# Reading the interface between a minibinder and fructose-bisphosphatase

The target is fructose-bisphosphatase, an enzyme of sugar metabolism, or possibly one domain of it. Its site combines helices bearing nonpolar and charged side chains with neighboring strands and loops. The binder has 65 residues and three helices.

Target sequence: MRHLLAQIYFFVVTFLIDAVNPPLWLRYMDGRLKLLSAEIVDRIARRVKRESNKCFSKLGKTIDIGADGTPTKYVDRIAEDVAIKIIRNSNIRVNLLSEEAGFMDFNGEYTLVLDPLDGTRNAYRGIPFYSVSLAIGRNRLSDIEYGLVKNIPTGDVFVAEKNRGAFLNNRRISVYDYPYRDLVSSLTLGKNIDSKTLCLSKKHYVRSFGCVSLEMCMVATGALDFFLTGKEFMRVVDIAASTLIVREAGGFVKNIHGEELDMDLNLDERTSVVAACTEELIKEIVS

Starting binder: PEYLRIMRNVLRTLPFESLEEVAEILNDVVEYYNLDEDEKAIVAQAYLAYKNGEVDEFFDQFPDD

Here is the predicted structure of the unmutated complex.
Amino acid sequence: MRHLLAQIYFFVVTFLIDAVNPPLWLRYMDGRLKLLSAEIVDRIARRVKRESNKCFSKLGKTIDIGADGTPTKYVDRIAEDVAIKIIRNSNIRVNLLSEEAGFMDFNGEYTLVLDPLDGTRNAYRGIPFYSVSLAIGRNRLSDIEYGLVKNIPTGDVFVAEKNRGAFLNNRRISVYDYPYRDLVSSLTLGKNIDSKTLCLSKKHYVRSFGCVSLEMCMVATGALDFFLTGKEFMRVVDIAASTLIVREAGGFVKNIHGEELDMDLNLDERTSVVAACTEELIKEIVS
Amino acid sequence: PEYLRIMRNVLRTLPFESLEEVAEILNDVVEYYNLDEDEKAIVAQAYLAYKNGEVDEFFDQFPDD
């Protein structure tokens, strides 16, 4: 019995380790970057759950001012510290762009674009709709090659690799193909609402969830026909992973002016976002 | 162990278009975690479990953290 298993192990491991690598006709991200990404996301999710079980009110405590000038909540800091520790302890050189720490140069070819906790207010209020969002690219939003969003409360994992489609828990997903009436949308509502968003809030079936990454992922699954945040408040860290996921699901992501979204991987630029199942719907929304 | 949790996560959530892709990610697990020979045997068993559609059954034998 052990001898037979050892023989199977040697054949499998020898093939796996020493395999002749034929030209990759299927383009995919380096497996070690995928493992690093999975480790970061898993550890953030587990840490946030552990801290929320101890004390919800502590999660929302303001403890610093982030690299973009906004308040850092305790939960944001603990999530980001998890990611930094994992990167520093790995044998992989990859840069980090993160909401709170800004750009950290580790002399890598790739940059991890991390929003360690999207939907922070949902998280510290106990509303089970918040995520970790991680994308991998080089210099610009258009260079993102890999995107991962994990719904922390549910454990659902959305993933896309450029030119390989989008997936939810290993099942291929796609936008809804035939929106013809009674559209279902999610809109960013509240203080400082723009007039376009206000007008749209009176049409069709409207939701507002407070977690941009997951709202965009719901466009990718066909649950929403579109998502709109009409003010220029979104940073690349907020949308990098979910933008790729929507596009790989066959959807479209543009700004409120109908222009293609592209921006440098930094915290300086801001944009509005329209994610939709069809380009025709975006044209209707922005007109 | 960390490598088991991450191996289960990637086998359950990442898309693979061939068994060669599964083999490649599992080789990367071995290298990423610097696994010893006993641990490599577990990785080989996980490969066979994936091939046979038995991933959840295989990983249920290990304790959760």

All structures and binding effects described here are computed predictions, not measurements. Target residues are identified as such; all others belong to the binder.

## Helices 1 and 2 against the target's helices

D28, on helix 2, rests on target G31 and R32, near the negative charge of target D30. Is predicted binding better after D28V, or not? Better, yes, by a wide margin, and the edit is carried forward. Valine keeps both packing partners and adds target L35. In this background, the gain probably comes from extra nonpolar contact and relief of charge repulsion.

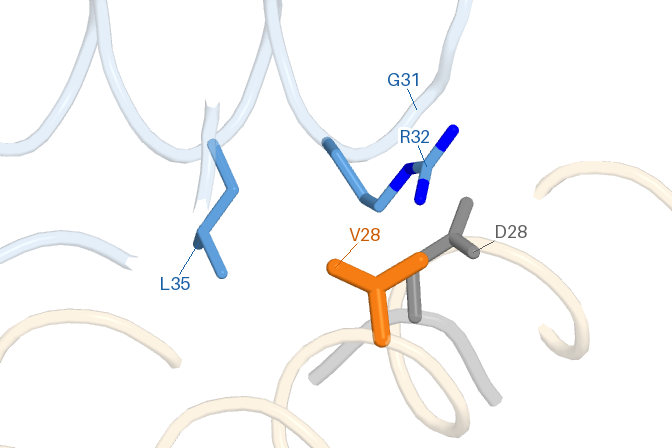
D28V beside target G31, R32 and L35, with the old side chain gray, the new one orange and target residues blue. In every panel, a dashed line is a polar contact in that particular model; only those that persist from model to model count as bonds in the text.

R5 lies against target R46, N27 touches target I17, and Y32 meets target L35 and I92 while hydrogen-bonding to target E39. Is the interaction likely to be reinforced by R5W, N27M and Y32I? No, likely badly undermined. M27 finds target Y28, but W5 has no lasting partner and I32 only grazes the surface. Losing tyrosine's reach is a plausible cause, though this trial cannot separate the edits.

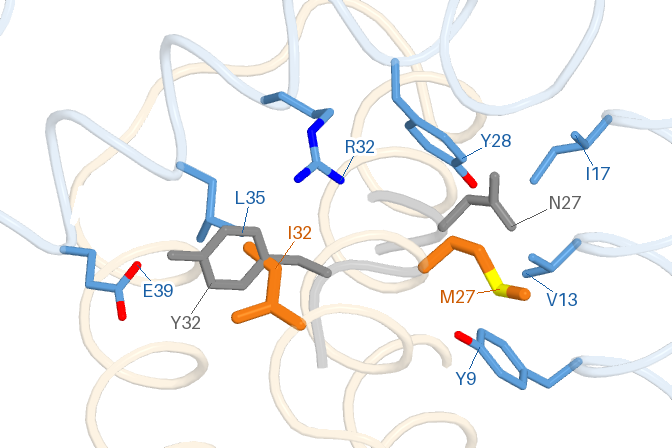
Y32I and N27M with target I17, Y28, L35 and E39.

V10 brushes target L35 and A38, while I25 sits on target G31. Would the V10K, I25K variant bind better or worse than the best design so far? Far worse, by prediction, and no reliable bound arrangement emerges. Forcing charges into largely nonpolar surroundings may be the trouble.

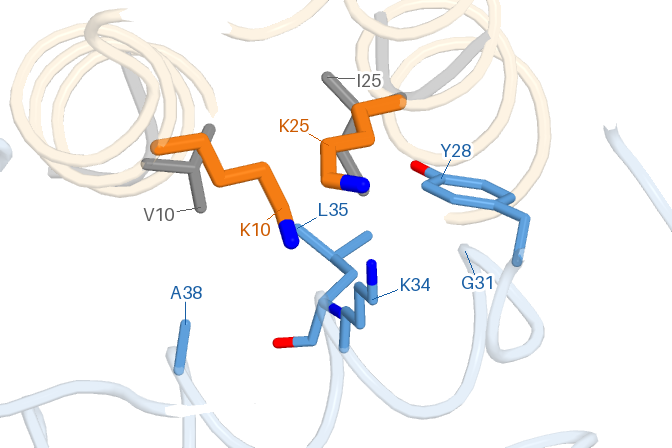
V10K and I25K, laid onto the earlier design's pose, near target G31, L35 and A38.

## The strands and the charged margins

T13 touches target V157 and shares a backbone hydrogen bond with target N170; E37 has no regular partner. Would T13D with E37D hurt how this binder sticks? No, it should help, actually, and both edits are kept. D13 stays on target V157 without the backbone bond, and D37 remains unengaged. The binder shifts, pairing E2 with target R43 and N9 with target D42, so the benefit may be indirect.

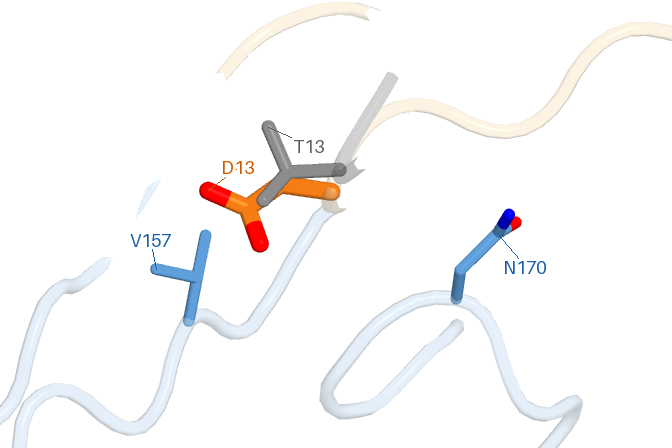
T13D beside target V157 and N170.

E21 forms a salt bridge, a pairing of opposite charges, with target R164. Is modelled binding better after E21W, or not? It is much worse. Tryptophan only skims target Y28 and R164, suggesting that bulk cannot replace the charge pair.

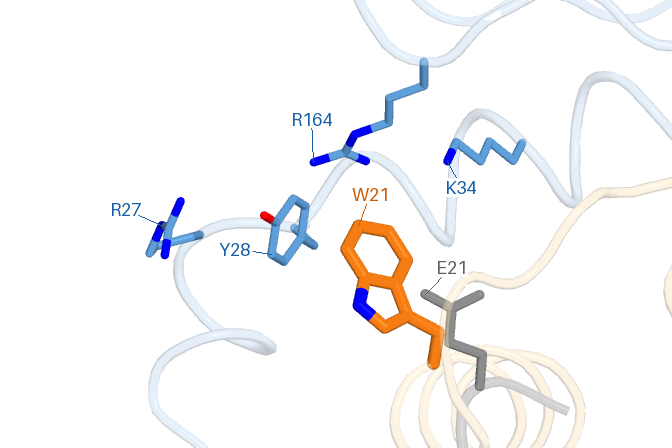
E21W with target Y28 and R164.

E2 bridges to target R43 but sits near the target's acidic E39 and D42. Is E2F likely to reinforce the interaction? No, it likely leaves it as is, and the edit is not kept. Phenylalanine lies against target E39 and R43. New packing and reduced repulsion may roughly repay the lost bridge.

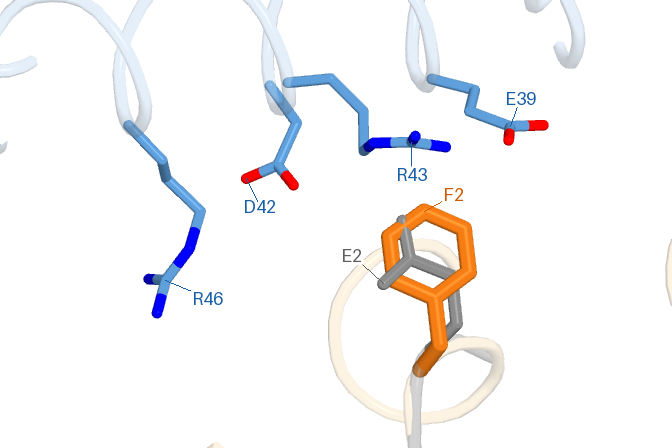
E2F among target E39, D42, R43 and R46.

Near the bridge from E21 to target R164, E24 leans on target R27 and Y28. Would the E21R, E24N variant bind better or worse than the best design so far? Far worse is the prediction, with no dependable placement on the target. Arginine would face another positive charge, which fits the idea that position 21 needs an acid, although E24N may contribute.

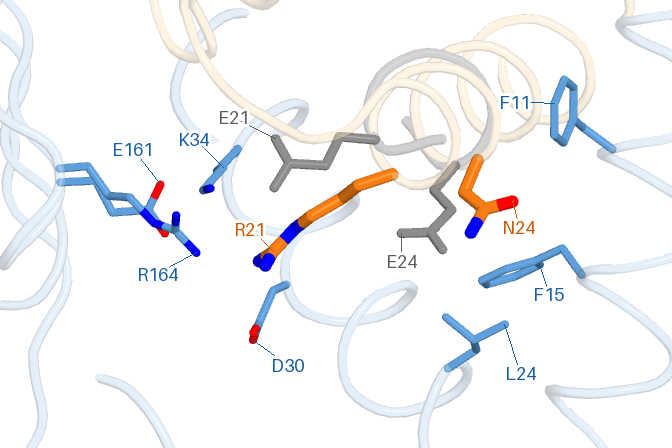
E21R and E24N with target D30, K34, E161 and R164.

## Along helix 1 and across to helix 2

R5 bridges to target D42 beside target R46, and I6 rests on target E39 and D42. Would R5N with I6H hurt how the binder sticks? Yes, it is predicted to hurt greatly. In a shifted pose, N5 hydrogen-bonds to target D42, and H6 to the target backbone at L35 and E39. These bonds apparently cannot replace a salt bridge and a nonpolar side chain, perhaps because polar groups must shed water to form them.

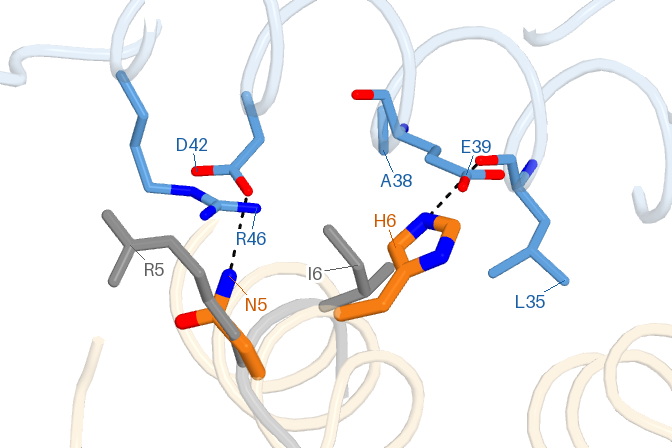
R5N and I6H against target L35, E39, D42 and R46.

E2 pairs with target R43, L14 covers target V159, and N27 now only grazes target Y28. Is computed binding better after E2K, L14E and N27S, or not? It is far worse. The binder moves: K2 bridges to target E39 but approaches the positive target R43, E14 hydrogen-bonds to target Y146, and S27 hardly engages. Losing leucine's nonpolar contact is one possible cost among several.

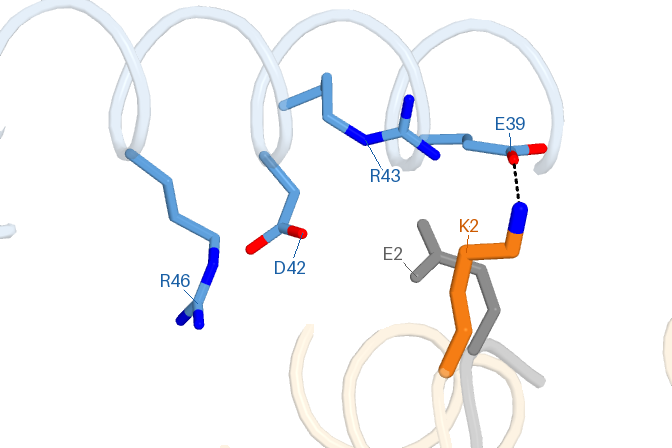
E2K near target E39, D42 and R43.

## The face of helix 2

E24 contacts target R27 and Y28, N27 skims that same tyrosine, and V43 has no stable contact. Are E24Y, N27W and V43I likely to reinforce the interaction? No, it likely stays about the same, and they are set aside. With the binder repositioned, Y24 meets target W25 and bonds to the backbone of target G31, while W27 reaches target I17. Y32 loses its packing on target E39, which may offset these gains.

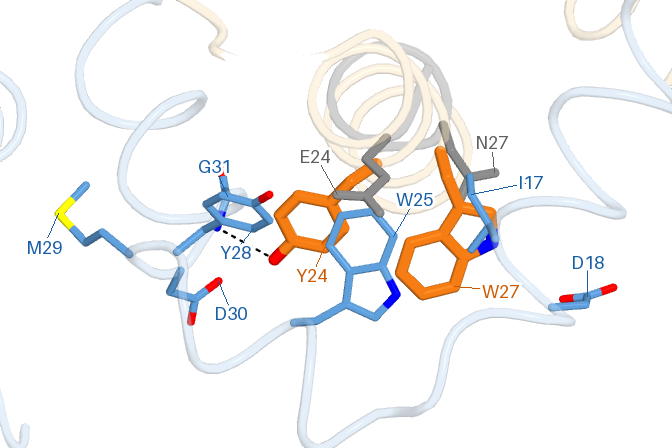
E24Y and N27W with target I17, W25 and G31.

E24 still rests on target R27 and Y28, Y33 lightly touches target L35 and E39, and L48 has no consistent partner. Would the E24I, Y33H, L48T variant bind better or worse than the best design so far? Much worse, according to the prediction, which cannot place it with confidence. The modest contacts at stake do not explain so large a loss.

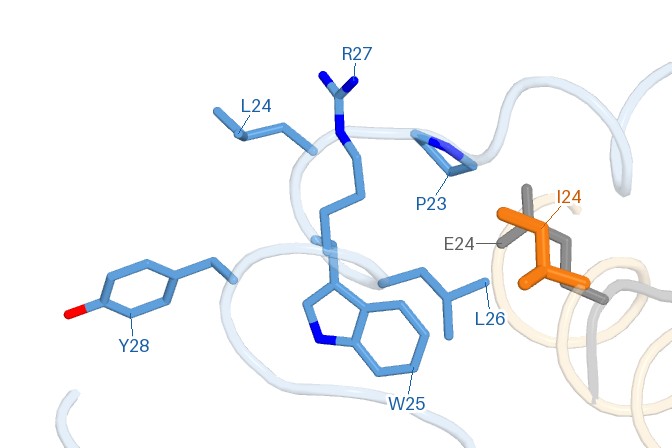
E24I near target W25, R27 and Y28.

N27 makes only glancing contact with target Y28. Would N27Y alone hurt how the binder sticks? No, it likely has no real effect, and asparagine stays. Tyrosine merely brushes target A19, suggesting that this position contributes little.

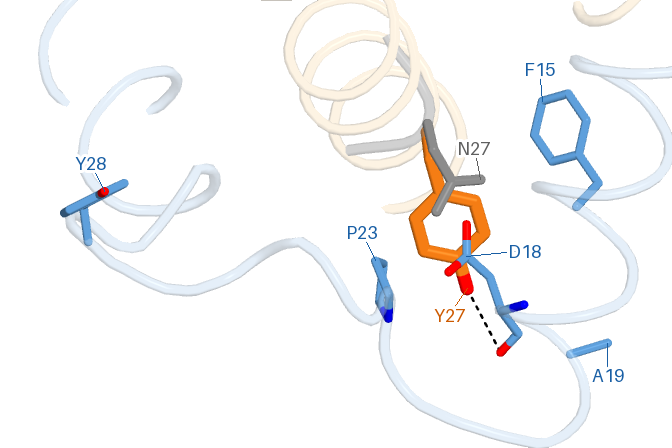
N27Y with target A19 and Y28.

## Around target L35 and the binder's loop

N9 hydrogen-bonds to target D42, L14 touches target V159, and V28 nestles among target Y28, G31, R32 and L35. Is predicted binding better after N9D, L14F and V28D, or not? It is much worse, with no trustworthy pose. Acids at 9 and 28 could repel target D42 and D30, and phenylalanine may fit poorly, but the blame cannot be assigned to one edit.

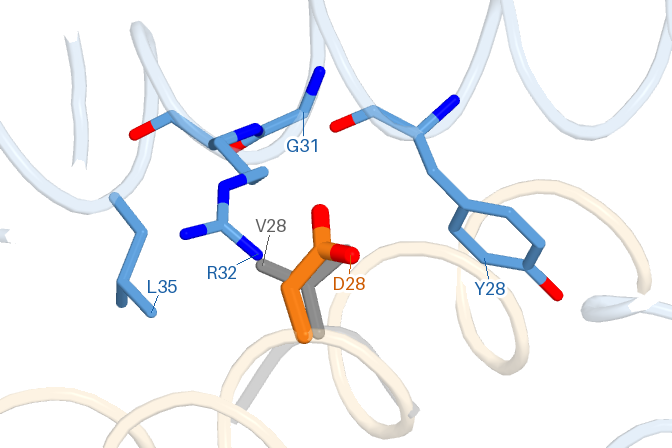
V28D, laid onto the earlier design's pose, beside target Y28, G31, R32 and L35.

Y32 spans target L35, E39, S90 and I92, hydrogen-bonding to the glutamate. Is Y32M likely to reinforce the interaction? No, likely to undermine it. Methionine retains target L35 and I92 but loses the rest. Although Y33 takes up a bond to target E39, the ring and hydroxyl at 32 appear to matter, consistent with the variant containing Y32I.

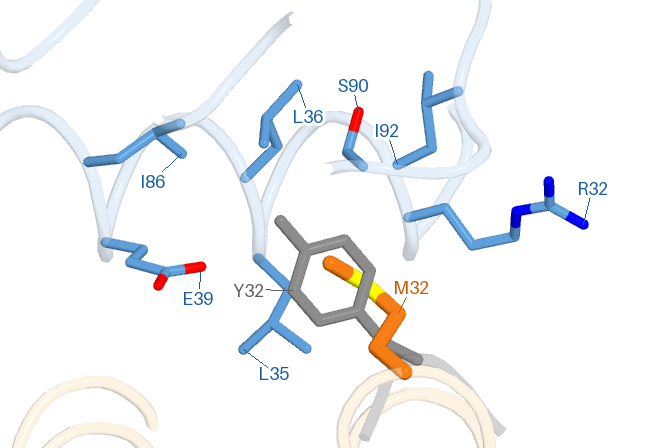
Y32M among target L35, E39, S90 and I92.

V10 just reaches target L35 and A38, N27 grazes target Y28, and L48 remains unengaged. Would the V10L, N27D, L48E variant bind better or worse than the best design so far? Neither; it is predicted to be about the same and is not kept. L10 settles against both partners, while D27 and E48 add no firm contact. As the pose shifts, I6 leaves target E39 and P15 leaves target V159, possibly cancelling the gain.

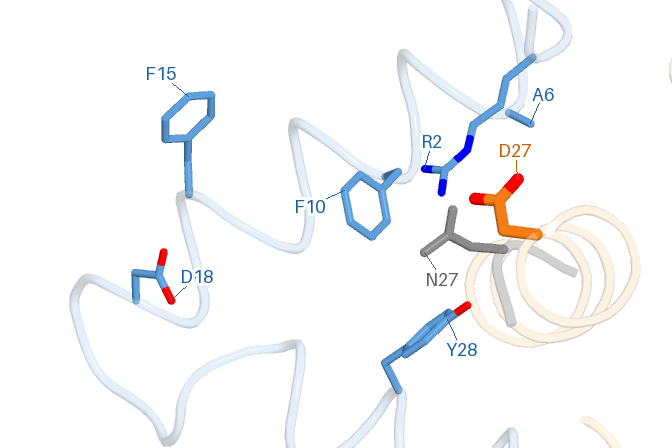
N27D with target F10, D18 and Y28.

E17, in the loop, bridges to target R164; V28 sits against target Y28, G31, R32 and L35; L48 has no settled partner. Would E17D, V28D and L48E hurt how the binder sticks? No, they should help, actually, and all are kept. D17 holds the bridge and adds a hydrogen bond to target Y28, while L14 gains target K34. D28 again lies near target D30, and E48 stays unengaged. A better-seated loop may outweigh giving up valine, which was favored on its own, but no trial isolates E17D.

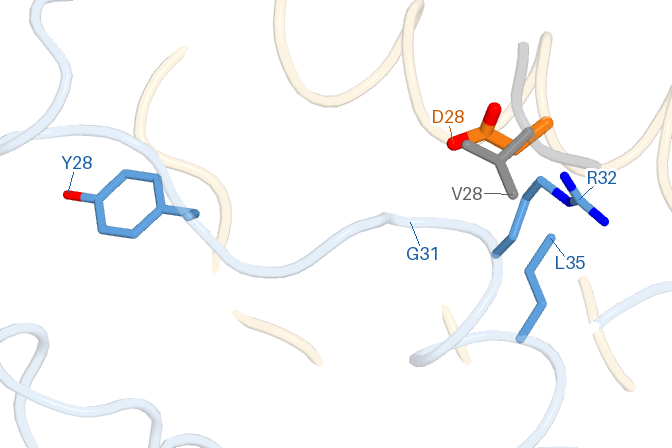
V28D with target Y28, G31, R32 and L35.

## The interface as a whole

That last variant is the best overall, with a confidently modelled interface and far better predicted binding than the start. It carries T13D, E17D, E37D and L48E, with position 28 back to aspartate.

Final binder: PEYLRIMRNVLRDLPFDSLEEVAEILNDVVEYYNLDDDEKAIVAQAYEAYKNGEVDEFFDQFPDD

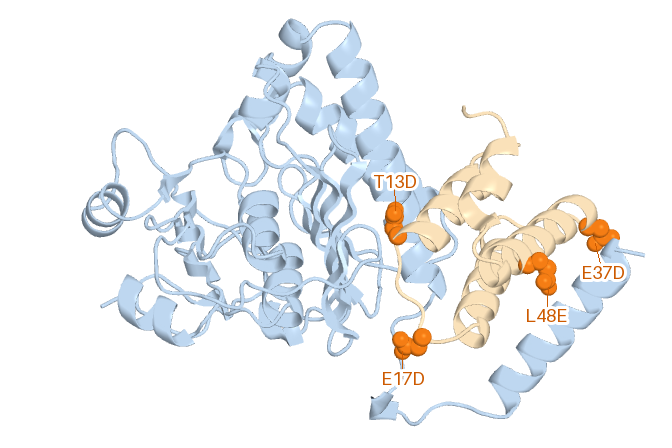
The whole final complex, with the target pale blue, the binder pale orange and side chains that differ from the start as orange spheres.

What does this target want from a binder? The predictions favor nonpolar cover for target L35, supplied by I25, V29 and Y32, with tyrosine at 32 also bonding to target E39. They favor acids facing target R164: glutamate at 21 and, less certainly, aspartate at 17. Grouped edits suggest keeping R5, I6 and N9 around target D42, and leucine at 14 against target V159. Valine is favored at 28 as a single edit, though aspartate can be accommodated, and positions 2 and 27 tolerate aromatic replacements without gain.

The predictions argue against removing the acid at 21, trimming the tyrosine at 32, or placing lysines at 10 and 25 together. They also caution against trading established salt bridges and nonpolar contacts for new hydrogen bonds.